# Reshaping an antibody against a helical face of a DUF3775 protein

The surface this antibody covers is mostly helical. Charged side chains run across it, interrupted by a patch of leucine and alanine and bordered by a proline-rich loop. It belongs to a DUF3775 domain-containing protein from Verrucomicrobiae, and the sequence shown may be just one domain of that protein.

Target sequence: MDLPFKILNLEQIAEIGLLTDATRAHYARHSESGFHSADNQNDPGPPEAERKRNEAINDLSLEARQELIALYFFGRRIDRNPRYWNSDLRTALTQLNNPNVLDTDNLHDYLKLALKAFGITY

Starting antibody Fv: VH: QVQLQESGAEVMKPGASVKISCKATGYDFTSGYLEWMKQRPGGGLEYIGEIRPKSGSTYYNEKFKGKATFTADTSSNTAYMQLSSLTSEDSAVYYCARSRGAFDYWGQGTTLTVSS VL: DIELTQSPATLSVTPGDSVSLSCRASQSVINLLHWYQQKSHEPPRLLIKYISLRTSGIPSRFSGSGSGTDFTLSINSVETEDFGMYFCGQSYRLPYTFGGGTKLEIK

Co-folded model of the target and the binder:
Amino acid sequence: MDLPFKILNLEQIAEIGLLTDATRAHYARHSESGFHSADNQNDPGPPEAERKRNEAINDLSLEARQELIALYFFGRRIDRNPRYWNSDLRTALTQLNNPNVLDTDNLHDYLKLALKAFGITY
Amino acid sequence: QVQLQESGAEVMKPGASVKISCKATGYDFTSGYLEWMKQRPGGGLEYIGEIRPKSGSTYYNEKFKGKATFTADTSSNTAYMQLSSLTSEDSAVYYCARSRGAFDYWGQGTTLTVSS
Amino acid sequence: DIELTQSPATLSVTPGDSVSLSCRASQSVINLLHWYQQKSHEPPRLLIKYISLRTSGIPSRFSGSGSGTDFTLSINSVETEDFGMYFCGQSYRLPYTFGGGTKLEIK
């Protein structure tokens, strides 16, 4: 299959997505207990999955990070037409210094939607 | 190509200390964590702990607190593990590994023999 | 500490056989369960991360499955190069832990 991105690879996307899922599952489990630590002294801190996800994103080259952000923007579109890909790449370039650009709770969902529109499932 | 090169085999007397090195090439050494493991002959893998080279922050498995000490030198891209007060129980192969979710690249291992 | 229990301890097979190796966690590790191969006189090598994601260069005959506490490494049509030790490892909570291993040996 022809990939729209050149530097970011499917293994990196899958890893970031799986770490996002694990992070979301961790926080959902603690919320479902009906009792979660409001006191940081009883909270063991963020899960290792969250640290590893942040590291996996931060370890990307600038070009790979641009492509990740572009996939995120593309996946959020209601009409995920490939004609918007180059526009999303340009928008992503303006966001490389924005630490809050990605909705990390839902990041994997958007990445999967984007890849599906390019005919890629993993 | 990511490579972790460990220092050579060591033969030590009980009560001594040893310092094992792990030189990293092929990636940004200040990114992420370096992990340390012990493997005794015929045995499984034991996690010793980790260091974040960027900050020097460490974690030690309770079993190894007071035994192992980690340092990192970002100017030489080299991590170190010092083992103190050696006993025959410290005879093992010691590995460093890079962490990216899992331990994706491992050093070749440093064999430590502690004998009288 | 999260205990990982691997079974069987030893698995004797003929090349071409298909096999399954089990790893059970004492508590959920969600998907932060990984599989390593170690051949004689070599360091461990990462095979599969996050239950089922093969690392670059790993043949498709290796696959992983499971969830939460019960995990399986499958090798479809074992080749002579596959003999050695297999460890599962978790990276969900510190201290990270490994299973005791399964030895895959020629029958």

All structures and outcomes here come from computation, and none from a laboratory measurement. Antibody residues are marked VH or VL and numbered sequentially along each chain, while unmarked residues belong to the target. Each round alters the working design, the best one so far, and is compared with it.

## Round 1: VH Gly101Leu + VL Leu94Ile

With VH Gly101Leu + VL Leu94Ile, predicted binding is essentially unchanged. In CDR-H3, VH Gly101 makes a backbone hydrogen bond to Lys52, whereas the leucine packs against Leu19 and Ala49. In CDR-L3, VL Ile94 rests on Glu48 just as its predecessor does.

The antibody also shifts. VH Tyr33 trades packing on Arg51 for packing on Lys52 and hydrogen bonds to Arg51 and Glu55, while VH Ser31 and VH Arg100 let go of Asp59. Gains and losses seem to cancel, and the working design stays as it is.

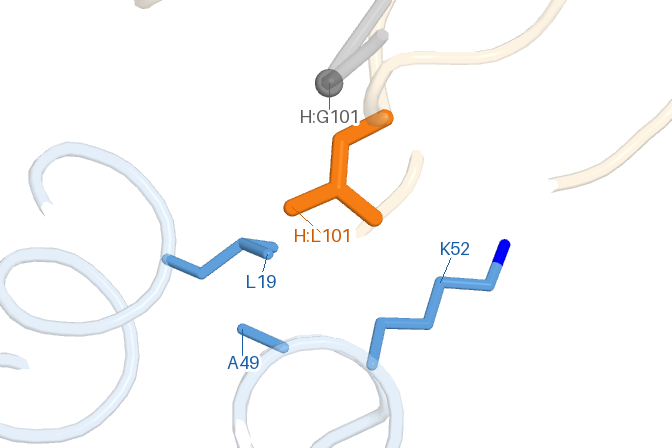
VH Gly101Leu near Leu19, Ala49 and Lys52, with the old binder laid onto the new pose, the old side chain gray, the new one orange and target residues blue. Each close-up shows one of several predicted models, with close polar atoms joined by dashes; a bond that most other predictions lack is treated as absent in the text.

## Round 2: VH Gly32Val + VL Tyr96Asn

VH Gly32Val + VL Tyr96Asn brings a large predicted loss, with no reliable model of the complex. VL Tyr96, in CDR-L3, hydrogen-bonds to Glu48, Arg51 and Lys52 and packs against Glu48. Asparagine is polar too, but probably too short to do that job. VH Gly32, in CDR-H1, only grazes Glu55, though a branched valine could crowd the loop. Either change may be responsible, and neither is kept.

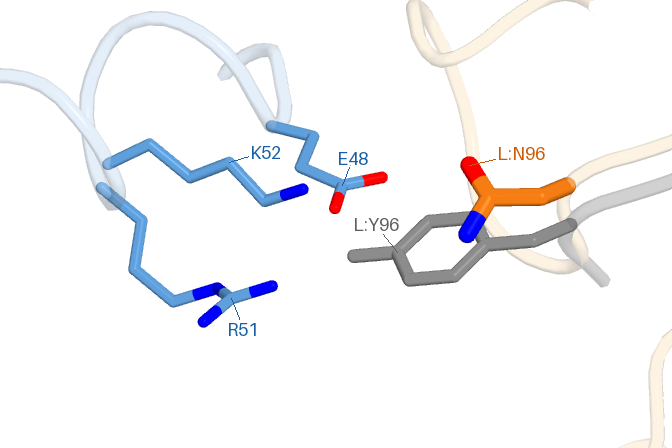
VL Tyr96Asn with target residues Glu48, Arg51 and Lys52.

## Round 3: VL Arg93Asn + VL Tyr96Gly

VL Arg93Asn + VL Tyr96Gly underperforms badly in silico. The antibody has no dependable placement, and the pair is dropped. Both positions lie in CDR-L3, where VL Arg93 has only slight contact with Pro44 and Glu48. Glycine removes the ring and hydroxyl of VL Tyr96 altogether, making it the likelier cause, although it is not tested alone.

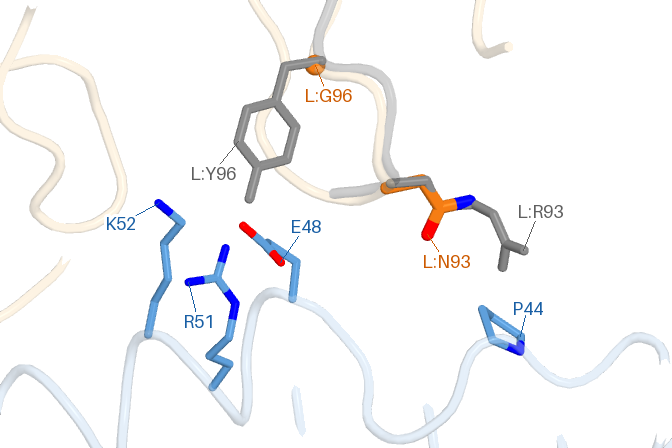
VL Tyr96Gly and VL Arg93Asn with Pro44, Glu48, Arg51 and Lys52.

## Round 4: VH Glu50Asp + VH Arg100Pro

The predicted effect of VH Glu50Asp + VH Arg100Pro is strongly negative. In the working design, VH Glu50 of CDR-H2 forms a salt bridge with Arg51, and VH Arg100 forms one with Asp59. Aspartate keeps the charge but may fall short of its partner, and proline restricts the CDR-H3 backbone. No credible complex emerges to distinguish these possibilities, and both changes are discarded.

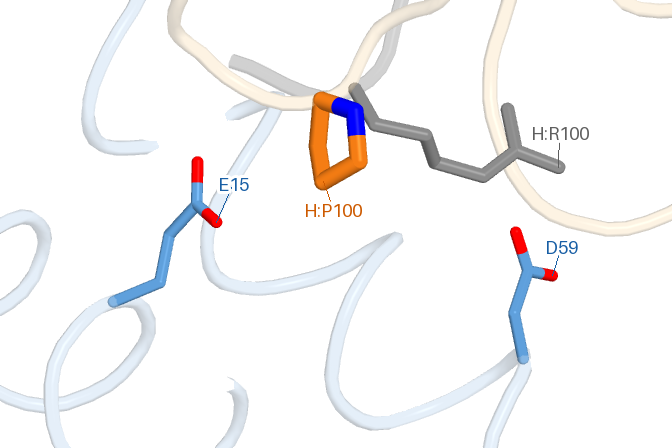
VH Arg100Pro with Glu15 and Asp59.

## Round 5: VL Tyr50Arg + VL Thr55Ile

Predicted binding is much weaker for VL Tyr50Arg + VL Thr55Ile, whose position on the target becomes uncertain. Both sit in CDR-L2. VL Tyr50 hydrogen-bonds to Glu15 and lies against Glu15, Leu18 and Leu19, while VL Thr55 merely brushes Glu11. Arginine might pair with the glutamate, but is probably a poor substitute for a ring beside two leucines. The working design stands.

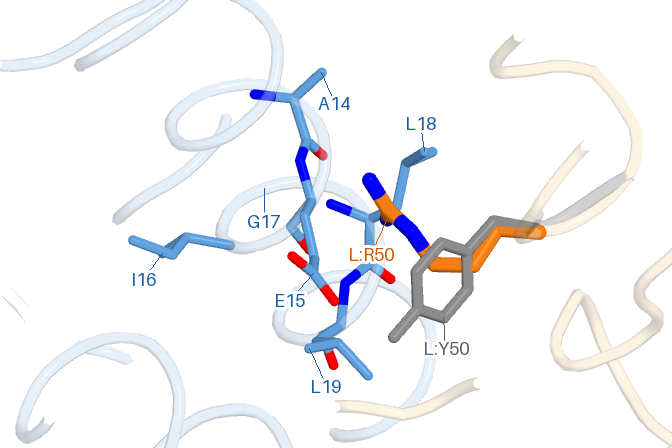
VL Tyr50Arg laid onto the earlier design's pose, with the target stretch from Ala14 to Leu19.

## Round 6: VH Gly32Arg + VL Tyr50Asn

A steep predicted loss follows VH Gly32Arg + VL Tyr50Asn, and the pair is set aside without a trustworthy structure. Asparagine can hydrogen-bond, but offers Leu18 and Leu19 little of the tyrosine's nonpolar surface. Arginine at VH 32 looks complementary to nearby Glu55, yet it adds considerable bulk where there was no side chain.

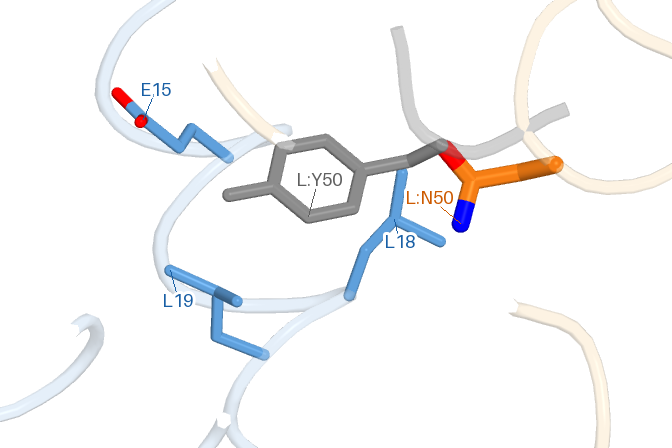
VL Tyr50Asn with Glu15, Leu18 and Leu19.

## Round 7: VL Ser28Asp + VL Tyr92Phe

In silico, VL Ser28Asp + VL Tyr92Phe underperforms by a wide margin. VL Ser28, in CDR-L1, hardly reaches Arg29, and an aspartate there looks reasonable by charge. VL Tyr92, in CDR-L3, packs against His26 and hydrogen-bonds to it. Phenylalanine lacks the hydroxyl, but with no settled binding mode, the contacts cannot account for so large a drop. Neither change goes forward.

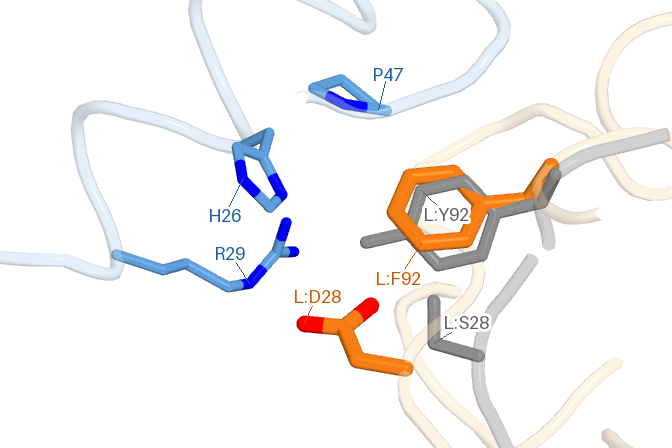
VL Tyr92Phe and VL Ser28Asp with His26, Arg29 and Pro47.

## Round 8: VH Gly32Asn + VL Tyr50Leu

For VH Gly32Asn + VL Tyr50Leu, the predicted effect is sharply negative. The complex cannot be modelled with confidence, so the pair is left behind. Leucine suits Leu18 and Leu19 chemically, but has neither tyrosine's flat shape nor its hydroxyl for Glu15. Nonpolar character alone may be insufficient, though replacing VH Gly32 beside Glu55 could also be the problem.

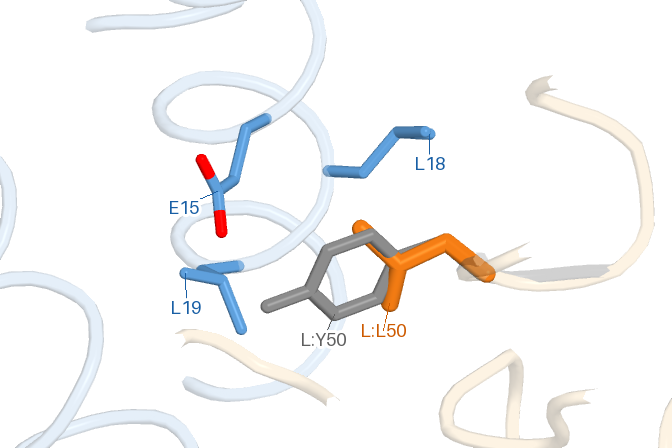
VL Tyr50Leu with Glu15, Leu18 and Leu19.

## Round 9: VH Ala102Ser + VL Asn31Ser

VH Ala102Ser + VL Asn31Ser yields a predicted gain and becomes the working design. VH Ala102, in CDR-H3, has no steady target contact, and its serine replacement just reaches Glu15. In CDR-L1, VL Asn31 gives up a hydrogen bond to the Leu18 backbone, leaving a serine that skims Ala22.

Elsewhere, VH Tyr33 moves its packing from Arg51 to Lys52 and hydrogen-bonds to Arg51 and Glu55, while VH Ser31 and VH Arg100 release Asp59. The same rearrangement brings no benefit in round 1, so the contacts leave this gain unexplained.

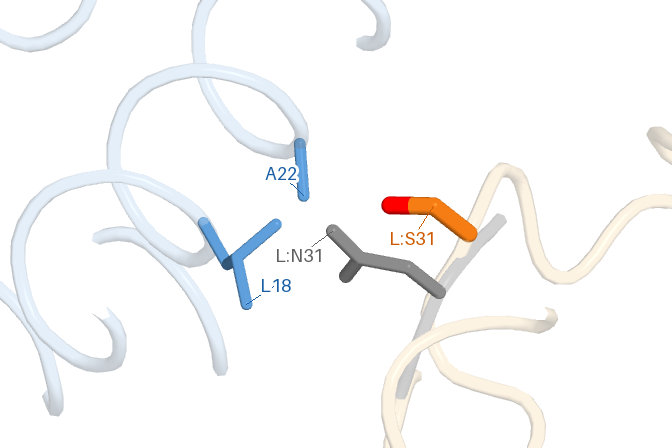
VL Asn31Ser with Leu18 and Ala22.

## Round 10: VL Ser91Thr + VL Tyr92Phe

VL Ser91Thr + VL Tyr92Phe makes predicted binding far weaker, and is not adopted. VL Tyr92 now hydrogen-bonds to His26, packs on Pro47 and forms a backbone-to-backbone hydrogen bond with Glu48. VL Ser91 sits at the fringe of Glu48, where threonine's extra methyl might disturb CDR-L3. Phenylalanine at VL 92 has twice accompanied an unresolved complex, but always alongside another change.

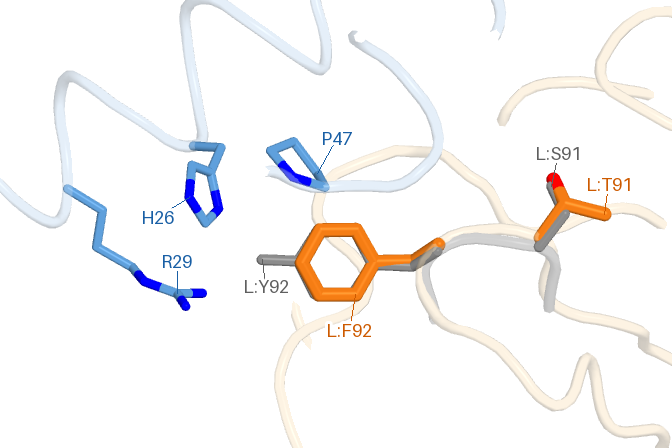
VL Tyr92Phe and VL Ser91Thr laid onto the earlier design's pose, with His26, Arg29 and Pro47.

## Round 11: VH Tyr33Arg + VL Ser91Gly

The design carrying VH Tyr33Arg + VL Ser91Gly outperforms in silico and takes over as the working design. VH Tyr33, in CDR-H1, hydrogen-bonds to Arg51 and Glu55 and packs on Lys52 and Glu55. The arginine instead makes a salt bridge with Glu55 and lies against Arg51. Nearby acidic groups may offset that meeting of positive charges.

VL Gly91 stays in slight contact with Glu48 and may give its loop more room. VL Tyr96 gains a hydrogen bond to Glu48, VL Tyr92 packs on His26, and VL Ile30 packs on Arg29. Meanwhile, Glu15 loses its salt bridge with VL Lys49 and its packing with VL Tyr50. The credit cannot be divided between the two changes.

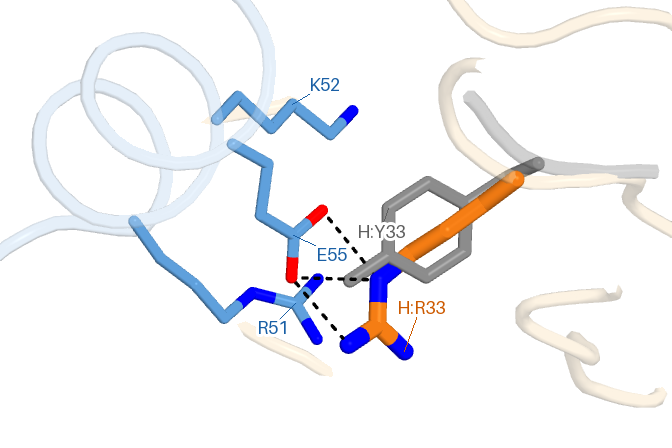
VH Tyr33Arg with Arg51, Lys52 and Glu55.

## Round 12: VH Gly32Lys + VL Arg93Leu

VH Gly32Lys + VL Arg93Leu produces a heavy predicted loss, leaving no convincing pose and the working design intact. By now, VH Gly32 makes a backbone hydrogen bond to Asp59, which a side chain might displace. VL Arg93 packs on Pro44 and hydrogen-bonds to the backbones of Gly45 and Pro46. Leucine could keep some packing, but its side chain cannot donate hydrogen bonds.

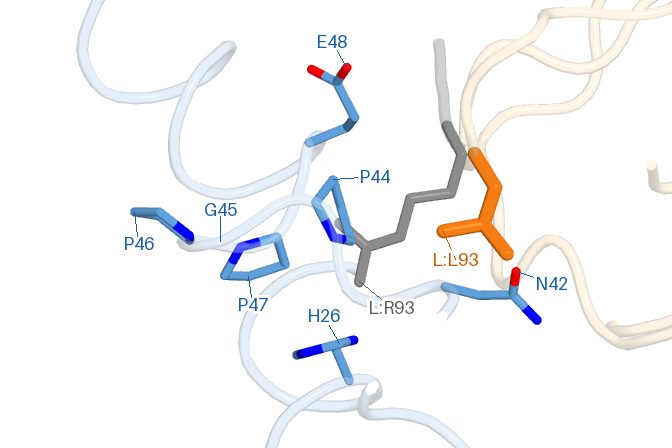
VL Arg93Leu with His26 and the target segment including Pro44, Gly45, Pro46 and Glu48.

## Round 13: VL Leu32Ser + VL Tyr50Ser

With VL Leu32Ser + VL Tyr50Ser, the predicted effect is severely negative. VL Leu32, in CDR-L1, packs against Ala49, and VL Tyr50 against Leu18. Two small polar serines would probably leave these nonpolar spots poorly covered. The variant has no well-defined position on the target and is not retained.

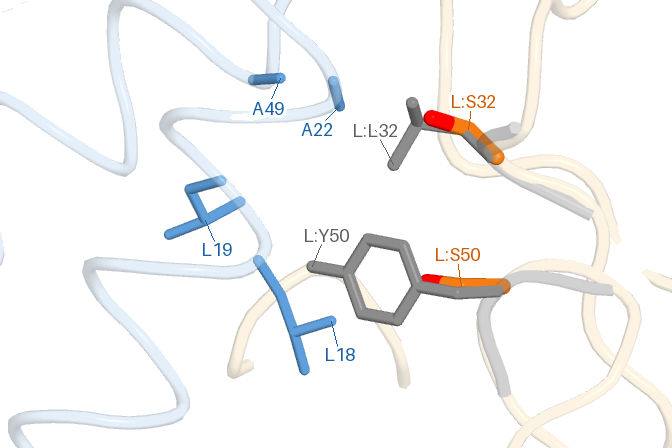
VL Tyr50Ser and VL Leu32Ser laid onto the earlier design's pose, with Leu18, Leu19, Ala22 and Ala49.

## Round 14: VH Arg100Ile + VL Tyr92Glu

Predicted binding is stronger with VH Arg100Ile + VL Tyr92Glu, and both changes are kept. VH Arg100 packs on Glu15 at this stage, whereas isoleucine lightly touches Glu15, Leu19, Lys52 and Ala56. VL Glu92 gives up the tyrosine's contacts with His26 and Pro47 but preserves the backbone bond to Glu48. Neither the arginine nor the tyrosine's hydroxyl appears essential, then.

VH Gly101 regains its backbone bond to Lys52, VL Lys49 its salt bridge with Glu15, and VL Ile30 its packing on Ala22. In exchange, VH Arg98 loses a salt bridge with Glu11, while the hydrogen bonds from VH Ser99 to Lys52 and from VL Arg93 to Pro46 disappear. The benefit may come from this wider resettling.

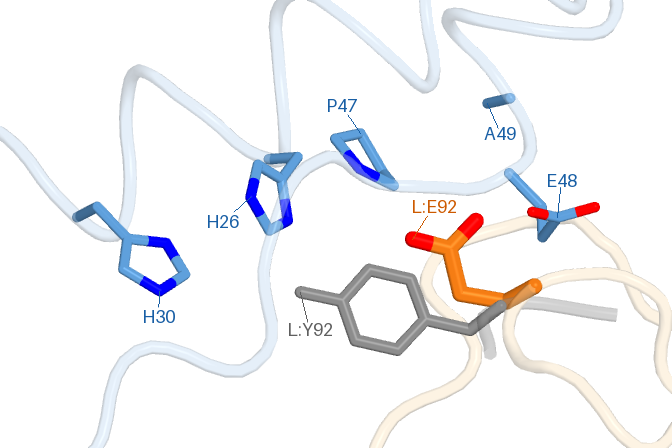
VL Tyr92Glu with His26, His30, Pro47, Glu48 and Ala49.

## The best design

Round 14 gives the best design overall, with a confidently modelled interface and much stronger predicted binding than the start. It carries VH Tyr33Arg + VH Arg100Ile + VH Ala102Ser and VL Asn31Ser + VL Ser91Gly + VL Tyr92Glu.

Final sequence: VH: QVQLQESGAEVMKPGASVKISCKATGYDFTSGRLEWMKQRPGGGLEYIGEIRPKSGSTYYNEKFKGKATFTADTSSNTAYMQLSSLTSEDSAVYYCARSIGSFDYWGQGTTLTVSS VL: DIELTQSPATLSVTPGDSVSLSCRASQSVISLLHWYQQKSHEPPRLLIKYISLRTSGIPSRFSGSGSGTDFTLSINSVETEDFGMYFCGQGERLPYTFGGGTKLEIK

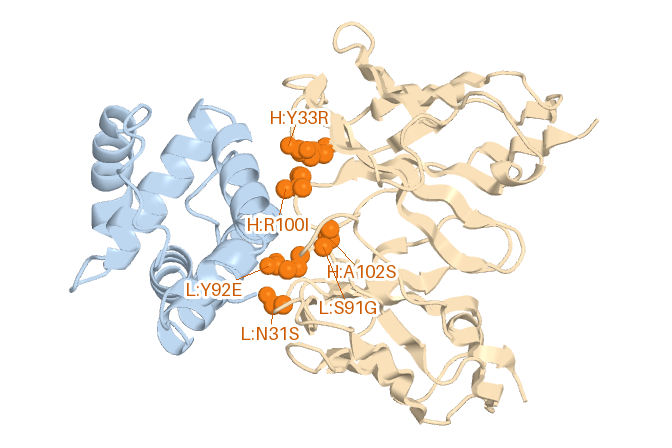
The whole final complex, with the target pale blue, the binder pale orange and side chains that differ from the start as orange spheres.

## What this target wants

The predictions favor a tyrosine at each of two sites. VL Tyr96 hydrogen-bonds to Glu48, Arg51 and Lys52, and VL Tyr50 bonds to Glu15 while covering Leu18 and Leu19. Nonpolar side chains fill in around them: VL Ile30 on Ala22 and His26, VL Leu32 on Ala49, VL Leu53 on Leu18, and leucine or isoleucine at VL 94 on Glu48. VL Arg93 rests against Pro44.

They also favor matched charges. VH Arg33, VH Arg52 and VH Lys54 meet the acidic Glu55 and Asp59, framework VL Lys49 pairs with Glu11 and Glu15, and VH Glu50 pairs with Arg51. Glycines at VH 32, VH 101 and VL 91 bring the backbone within hydrogen-bonding reach of the target, as does VL Glu92 at Glu48.

The models argue against replacing VL Tyr50, VL Tyr96, VL Arg93 or VH Gly32, since every such variant suffers a large predicted loss. Proline at VH 100, phenylalanine at VL 92, and shorter side chains at VH 50 or VL 32 are suspect too. All of these changes come in pairs, so each warning is an inference about a residue never tested alone.